# Reading a nanobody's interface with a DUF4145 protein

The target, a DUF4145 domain-containing protein from Candidatus Berkelbacteria: MGFWGWLFGVSGHKKIDIDWLEIESRQRQIEALPKQGQLGYKQAIVEYDKLIDGLMKELITGTTFAERLKGLRAKFPKGLYSSLWKAHIKRNELVHDSGSYVADWELMDFMRSYRDSVSFLRSLSIR

The starting binder, a 124-residue nanobody: QVQLVESGGGLVQAGGSLRLSCAASRRSFFLLTMAWFRQAPGKEREFVAKIGGSGDITTYGDSVKGRFTISRDNAEYLVYLQMDSLKPEDTAVYYCAAKRSFSARLTAEAFDYWGQGTQVTVSS

Here is the predicted structure of the unmutated complex.
Amino acid sequence: MGFWGWLFGVSGHKKIDIDWLEIESRQRQIEALPKQGQLGYKQAIVEYDKLIDGLMKELITGTTFAERLKGLRAKFPKGLYSSLWKAHIKRNELVHDSGSYVADWELMDFMRSYRDSVSFLRSLSIR
Amino acid sequence: QVQLVESGGGLVQAGGSLRLSCAASRRSFFLLTMAWFRQAPGKEREFVAKIGGSGDITTYGDSVKGRFTISRDNAEYLVYLQMDSLKPEDTAVYYCAAKRSFSARLTAEAFDYWGQGTQVTVSS
Repeated sequence: MGFWGWLFGVSGHKKIDIDWLEIESRQRQIEALPKQGQLGYKQAIVEYDKLIDGLMKELITGTTFAERLKGLRAKFPKGLYSSLWKAHIKRNELVHDSGSYVADWELMDFMRSYRDSVSFLRSLSIR
Repeated sequence: QVQLVESGGGLVQAGGSLRLSCAASRRSFFLLTMAWFRQAPGKEREFVAKIGGSGDITTYGDSVKGRFTISRDNAEYLVYLQMDSLKPEDTAVYYCAAKRSFSARLTAEAFDYWGQGTQVTVSS
């Protein structure tokens, strides 16, 4: 069973065909949200998290974001894996407390973590 | 939780034009890939056209390329299918569909939400 078989829970070969043009278009829209200030930043974090989850659903089986991310742990660069987890946890907190202030540098770090994660997942899917 | 309602179907002469509309509920419209499918009697659903969430990425089925145009108005939660140079073989029930997945597949199984359809009949 090859790498793709264990990632997707399938014992055969199946070509993974992700709509990367749509992903890139969606990224551009998300990256424009911070121009609207703190609320735009928070919305960008929420939308990026959805984008990552949608990508992982095409790459690996699992019922939750956490299960899918854990399933990709062995492939993720160690630092990026940790950074994506932190971003996801913060996103969960933002959904529950939409009025909380988050420092701009912290929001920028989360955006970078999501951005780098999309790039990594792309590199993984074309191999 | 996305509700889709098609309109604009009807009877039209061959060579004519028709514009279909699809209204989507606001809650899940943003950034969804939207598509039109059609189904003629006794046939399987056929992909017609797809438009990405931003509206700048479109794909067409071979049988309609050059004659049909998909577009969207995200402010009004609308997707359109402009159908020009209509032929009798375009006769079908047309369905609006949406998907959450980022699969590049354009088969009906890749789409999560469906309208009830609108009939288009093209007479010769």

The site combines a target loop, Asp17 to Asp19, with neighbouring helices. The binder's CDR3 pairs its backbone with that loop and lays Phe102 on a largely nonpolar helical patch, while CDR2 meets target Leu21, Glu22, Ser25 and Arg28. Numbering runs sequentially along each chain and follows no antibody scheme.

All structures and outcomes here are computed, and only experiments could confirm them. Each variant makes replacements in the best binder so far, called the incumbent.

## K99S

Binder Lys99, in CDR3, makes no lasting contact with the target. Is K99S predicted to bind worse? Yes, far worse.

The variant has no reliable bound pose. Direct contacts cannot explain this, but the lysine may support the shape of CDR3.

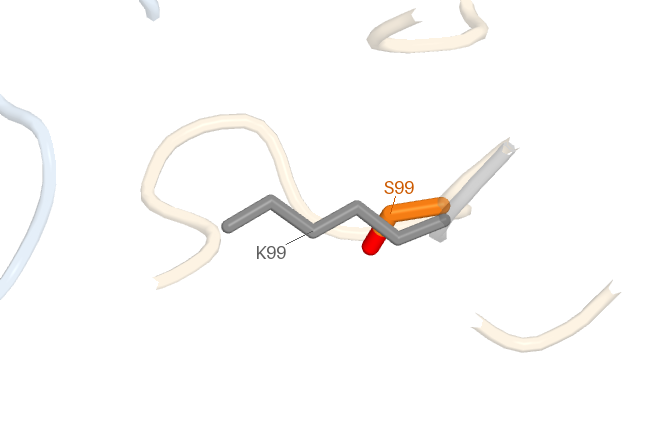
K99S laid onto the earlier pose, with the old side chain gray and the new one orange; target residues, blue elsewhere, are too distant to draw. Here and below, any dashes link polar atoms that lie close in one sampled model; some don't hold up in repeat predictions, and the text doesn't count them.

## I57K/A104W

Binder Ile57 rests on target Leu21. Binder Ala104 lies against target Asp17 and Asp19, sharing a backbone hydrogen bond with the former. Does I57K/A104W damage the interface? Yes, predicted binding suffers greatly.

No dependable pose emerges. A charge beside leucine or a bulky ring against the loop could be responsible.

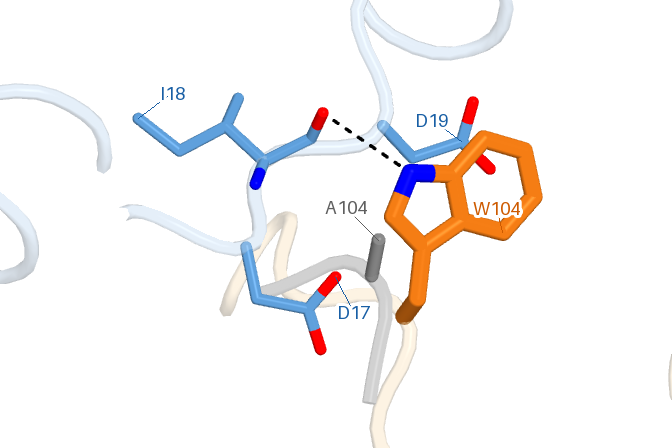
A104W beside target Asp17, Ile18 and Asp19.

## F102L/S103T

Binder Phe102 touches target Ile23, Arg26, Leu51 and Gly54, and its backbone bonds to Asp19 and Glu58. The backbone of binder Ser103 also bonds to that glutamate. Is F102L/S103T expected to enhance or reduce affinity? Neither, so the incumbent stays.

Leu102 keeps most of the patch, trading target Arg26 for Leu55, while Thr103 only grazes the target. Both backbone bonds to Glu58 fade. Leucine seems an adequate nonpolar substitute for the ring.

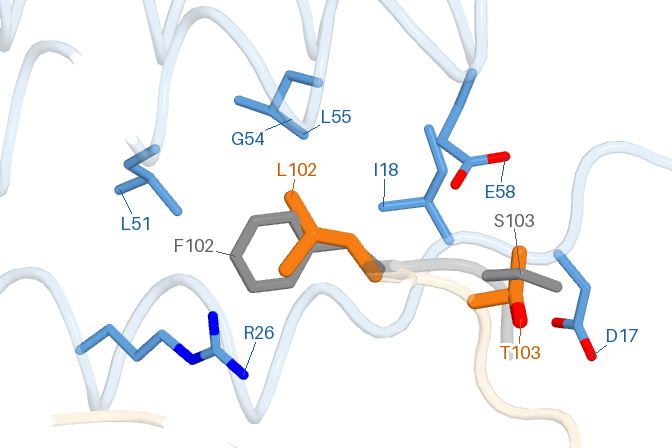
F102L/S103T with target Arg26, Leu51, Gly54, Leu55 and Glu58.

## D56H/F102T

Binder Asp56, in CDR2, hydrogen-bonds to target Ser25 and forms a salt bridge with Arg28; binder Phe102 covers the nonpolar patch. Would D56H/F102T leave binding unaffected? No, predicted binding drops sharply.

The binder cannot be placed with confidence. Threonine may be too small and polar for the patch, though the loss of aspartate could also contribute.

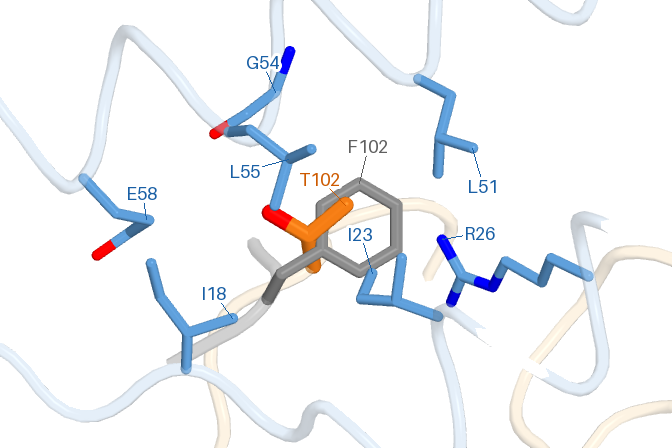
F102T among target Ile23, Arg26, Leu51, Gly54 and Leu55.

## I57Y/F102Y

Binder Ile57 meets target Leu21, and binder Phe102 spans the patch around target Ile23. Is I57Y/F102Y predicted to bind worse? No, about equally, and the starting design remains the incumbent.

Tyr57 reaches target Ser25 as well as Leu21. Tyr102 retains target Ile23, Leu51 and Gly54 and adds Glu22, so its ring probably does much the same job as before.

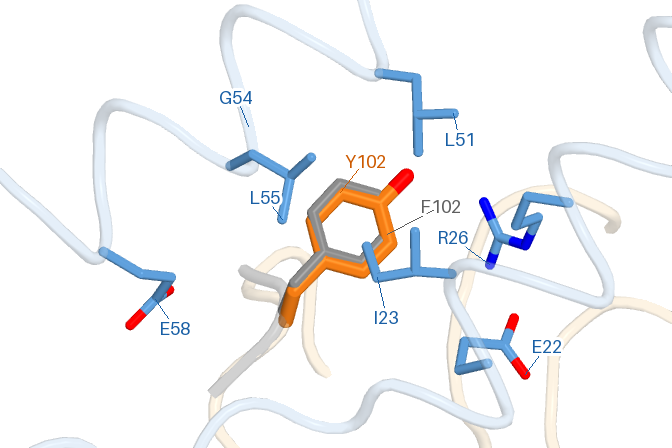
F102Y near target Glu22, Ile23, Leu51 and Gly54.

## I57V

Binder Ile57, against target Leu21, is shortened by one carbon. Is I57V expected to enhance or reduce affinity? To enhance it, and this variant becomes the incumbent.

Val57 touches both Leu21 and Glu22 of the target. Binder Ser54 gains hydrogen bonds to that glutamate, although binder Asp56 loses its salt bridge. The smaller side chain may let CDR2 settle more snugly against the helix.

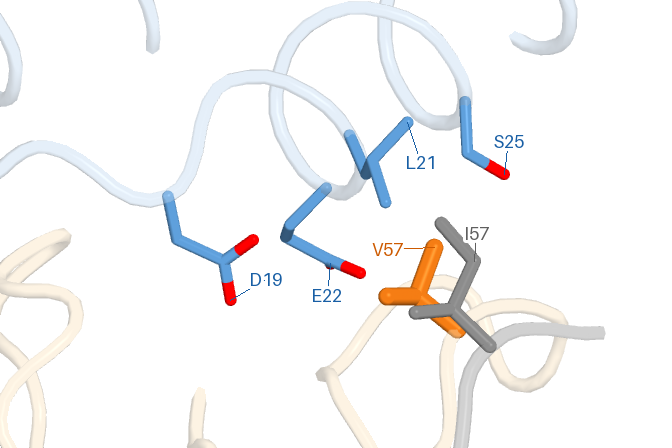
I57V with target Asp19, Leu21, Glu22 and Ser25.

## V57Y

Binder Val57 now sits against target Leu21 and Glu22. Would V57Y leave binding unaffected? No, it is predicted to fall, so valine stays.

Tyr57 contacts target Leu21 and Ser25 and hydrogen-bonds to Arg28, but binder Ser54 loses its bonds to target Glu22 and Gln29. The ring's new contacts apparently fail to repay what its neighbour gives up.

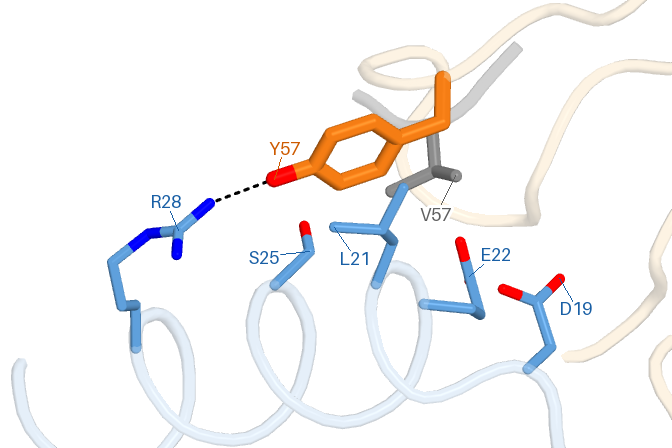
V57Y with target Leu21, Glu22, Ser25 and Arg28.

## G52R/D56G

In CDR2, Gly52 just brushes target Glu22, and Asp56 bonds to target Ser25. Does G52R/D56G harm the interface? Yes, modelled binding suffers.

Arg52 forms salt bridges with target Asp19 and Glu22, while Gly56 makes no stable contact. The pose shifts, and binder Gly53 and Ser54 lose their bonds to target Glu22. Even well-matched charges may not make up for displacing the loop.

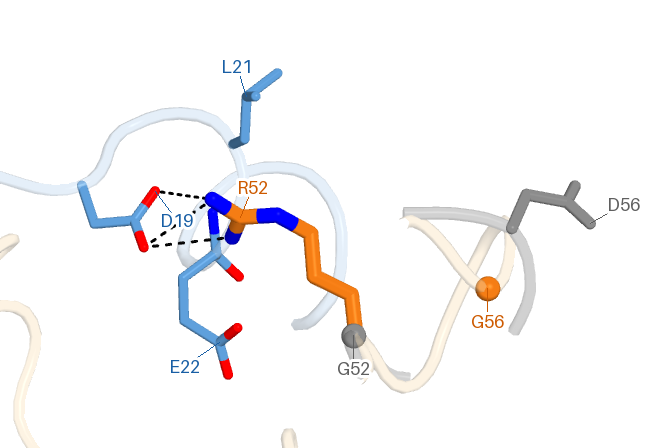
G52R/D56G near target Asp19, Leu21 and Glu22, with the old binder laid onto the new pose.

## F30H/A104K

Binder Phe30, in CDR1, hardly reaches target Arg26, while binder Ala104 lies on target Asp17 and Asp19. Is F30H/A104K expected to raise or lower affinity? To raise it, and both replacements enter the incumbent.

His30 hydrogen-bonds to target Glu47, which a phenylalanine side chain cannot do. Lys104 keeps alanine's contacts and adds target Ile18. The new bond or the positive charge near an acidic loop could help; this pair alone cannot separate them.

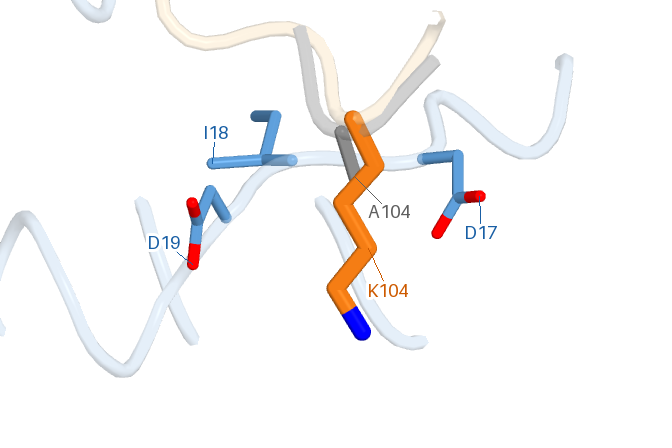
A104K against target Asp17, Ile18 and Asp19.

## G53H/S54R

The backbone of binder Gly53 bonds to target Glu22, and binder Ser54 bonds to target Glu22, Ser25 and Gln29. Would G53H/S54R leave binding unchanged? No, computed binding falls steeply.

His53 bonds to target Glu22, Arg26 and Gln29, but Arg54 merely leans on Gln29 and brings its charge near target Arg28. Repulsion and the loss of serine's bonds plausibly outweigh the additions.

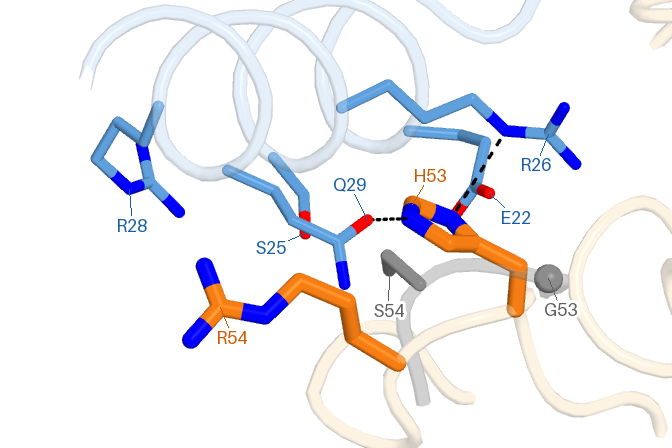
G53H/S54R with target Glu22, Ser25, Arg26, Arg28 and Gln29.

## S103F

In this incumbent, Ser103 only skims target Asp17 and Glu58. Is S103F predicted to bind worse? Yes, much worse.

Phe103 presses against target Ile16 and Glu58. Those contacts do not clearly explain the loss, though a large, wholly nonpolar ring may shield the glutamate from water without offering a hydrogen bond.

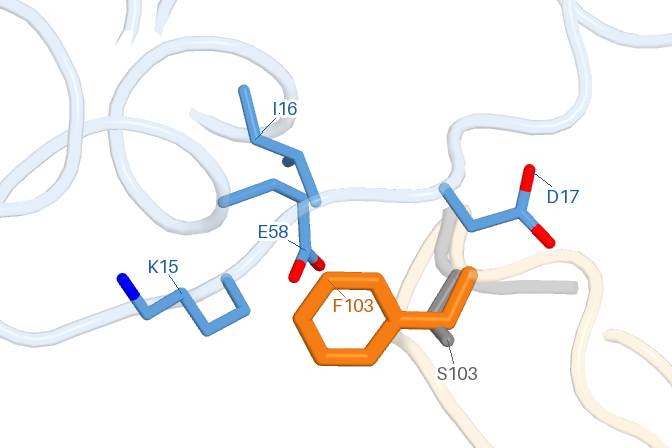
S103F beside target Lys15, Ile16, Asp17 and Glu58.

## L31Q/G52L

Binder Leu31, in CDR1, now rests on the target's Lys50, and binder Gly52 lightly touches target Glu22. Does L31Q/G52L damage the interface? Yes, predicted binding suffers badly.

Gln31 bonds to target Arg26 and Glu47, while binder His30 loses its Glu47 bond. Leu52 contacts target Glu22, while binder Gly53 and Ser54 lose their backbone bonds to it. Each newcomer may be displacing a useful neighbour.

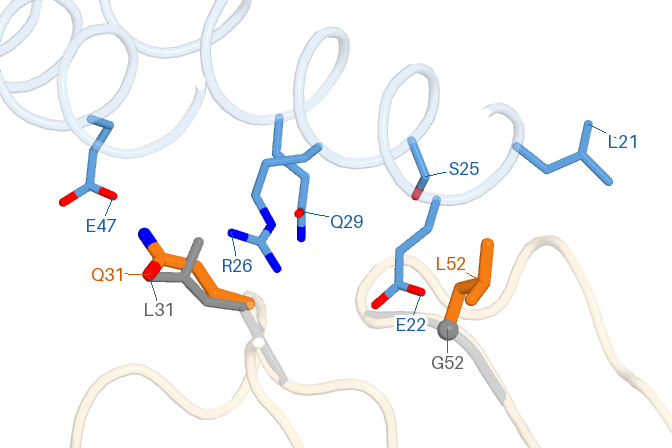
L31Q/G52L near target Glu22, Arg26 and Glu47, with the old binder laid onto the new pose.

## G52E/S103D

Binder Gly52 grazes target Glu22, as binder Ser103 does target Asp17 and Glu58. Is G52E/S103D expected to enhance or reduce affinity? To reduce it greatly.

No convincing pose is found. Both replacements bring negative charge toward acidic target residues, making repulsion a reasonable guess.

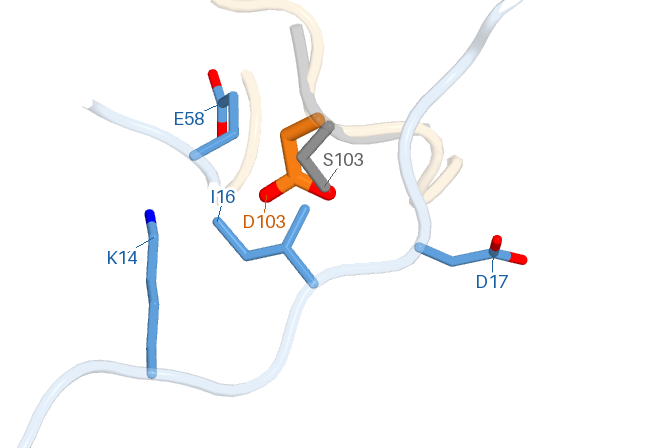
S103D with target Lys14, Ile16, Asp17 and Glu58.

## V57N/F102S

Binder Val57 contacts target Leu21 and Glu22, while binder Phe102 covers a surface including target Ile23, Leu51, Gly54 and Leu55. Would V57N/F102S leave binding unaffected? No, a large drop is predicted.

Ser102 keeps the backbone bond to target Asp19 but touches only Ile23 of the patch. Asn57 bonds to target Asp19 and Glu22, while binder Ser54 loses its hold on the latter. Lost nonpolar coverage and a disturbed CDR2 may both contribute.

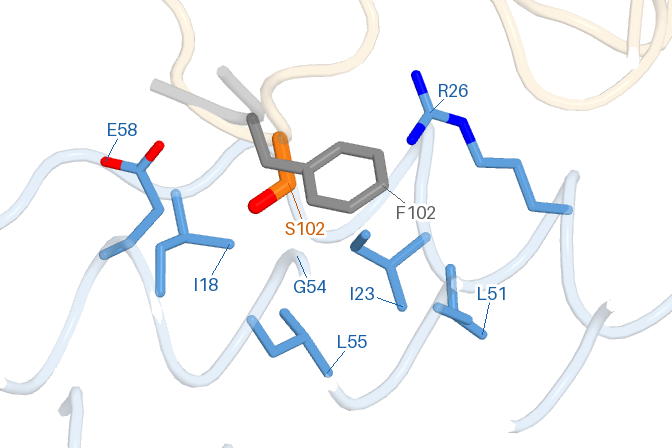
F102S facing target Ile23, Leu51, Gly54 and Leu55.

## H30K/G52K

Binder His30 bonds to target Glu47, and binder Gly52 sits at the edge of target Glu22. Is H30K/G52K predicted to bind worse? Yes, by a wide margin.

Despite the apparently complementary charges, no trustworthy pose results. Lysine may crowd position 52 or fail to reproduce histidine's bonding geometry at position 30.

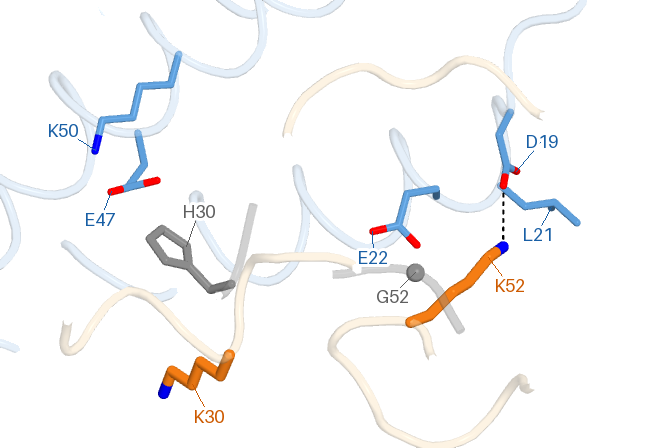
H30K/G52K with target Asp19, Leu21, Glu22, Glu47 and Lys50.

## S103H/K104R

Binder Ser103 makes only glancing contact, while binder Lys104 lies along target Asp17 to Asp19. Does S103H/K104R damage the interface? No, predicted binding holds, and the incumbent stays.

His103 touches target Asp17 and bonds through its backbone to Glu58. Arg104 adds a salt bridge to target Asp17 and a bond to the Ile18 backbone. Binder Ser101, however, loses its bond to target Glu58, so gains and losses may cancel.

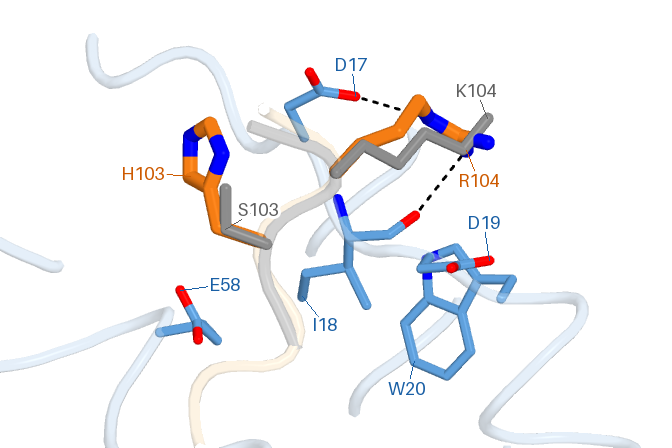
S103H/K104R near target Asp17, Ile18, Asp19 and Glu58.

## K104A

Binder Lys104 runs along the target loop and pairs its backbone with Asp17. Is K104A expected to enhance or reduce affinity? Neither, and the incumbent keeps lysine.

Ala104 gives up target Ile18 but preserves the backbone bond. The lysine side chain thus looks dispensable, which points to His30 as the main source of the gain from F30H/A104K.

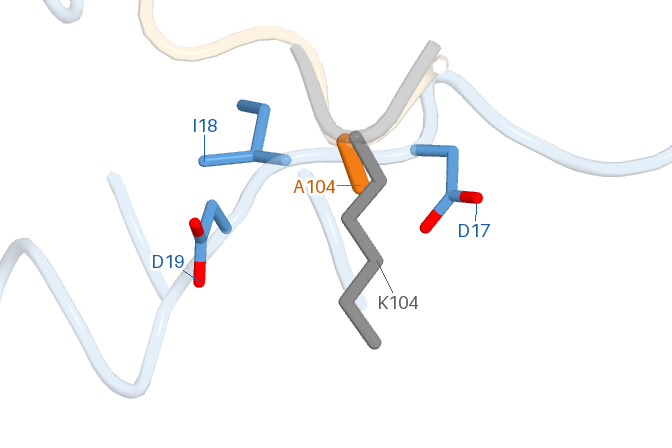
K104A beside target Asp17, Ile18 and Asp19.

## F102L/S103T in a different background

Binder Phe102 still covers the nonpolar patch, and binder Ser103 skims target Asp17 and Glu58. With His30, Val57 and Lys104 in the binder, would F102L/S103T leave binding unaffected? No, predicted binding rises, and this variant becomes the incumbent.

Leu102 contacts target Ile23, Gly54 and Leu55 and keeps the backbone bonds to Asp19 and Glu58; Thr103 touches the target only lightly. The contacts do not clearly explain the gain, although Leu102 lacked the Glu58 bond when this pair was first tried. A replacement's value appears to depend on its background.

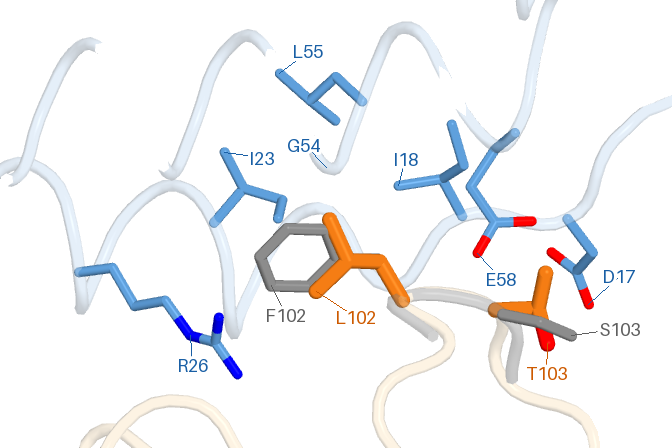
F102L/S103T with target Asp17, Ile23, Gly54, Leu55 and Glu58.

## What the target asks of a binder

The best design overall carries F30H/I57V/F102L/S103T/A104K. Its interface is confidently modelled, and it is predicted to bind far better than the starting design.

Its sequence: QVQLVESGGGLVQAGGSLRLSCAASRRSFHLLTMAWFRQAPGKEREFVAKIGGSGDVTTYGDSVKGRFTISRDNAEYLVYLQMDSLKPEDTAVYYCAAKRSLTKRLTAEAFDYWGQGTQVTVSS

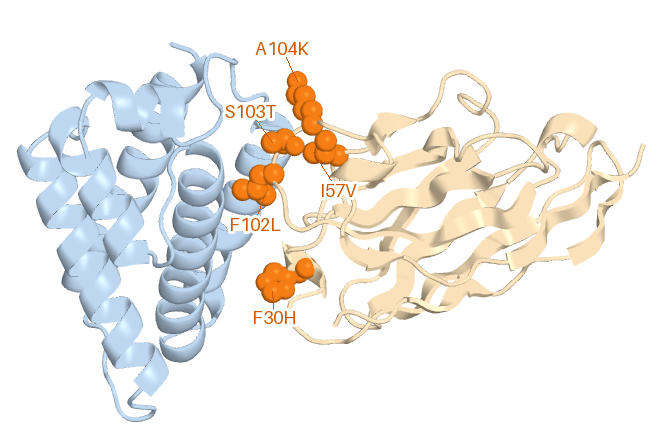
The whole final complex, with the target pale blue, the binder pale orange and side chains that differ from the start as orange spheres.

In CDR3, the predictions favor backbone pairing from positions 102 and 104 to target Asp19 and Asp17, with a substantial hydrophobic side chain at 102. Leucine, phenylalanine and tyrosine all serve, whereas paired variants carrying serine or threonine there fare poorly. Position 104 accepts alanine, lysine or arginine. Position 103 suits serine or threonine and tolerates histidine alongside Arg104, but phenylalanine is disfavored.

In CDR2, they favor a compact valine at 57 against target Leu21, with Gly53 and Ser54 bonding to target Glu22. Binder Gly52 seems best kept, since every variant replacing it loses ground, though always alongside another replacement. In CDR1, they favor histidine at 30, bonding to target Glu47.

The predictions also argue for keeping binder Lys99 despite its lack of steady contact, for keeping like charges apart, and for avoiding side chains that win new contacts by breaking the hydrogen bonds of CDR2.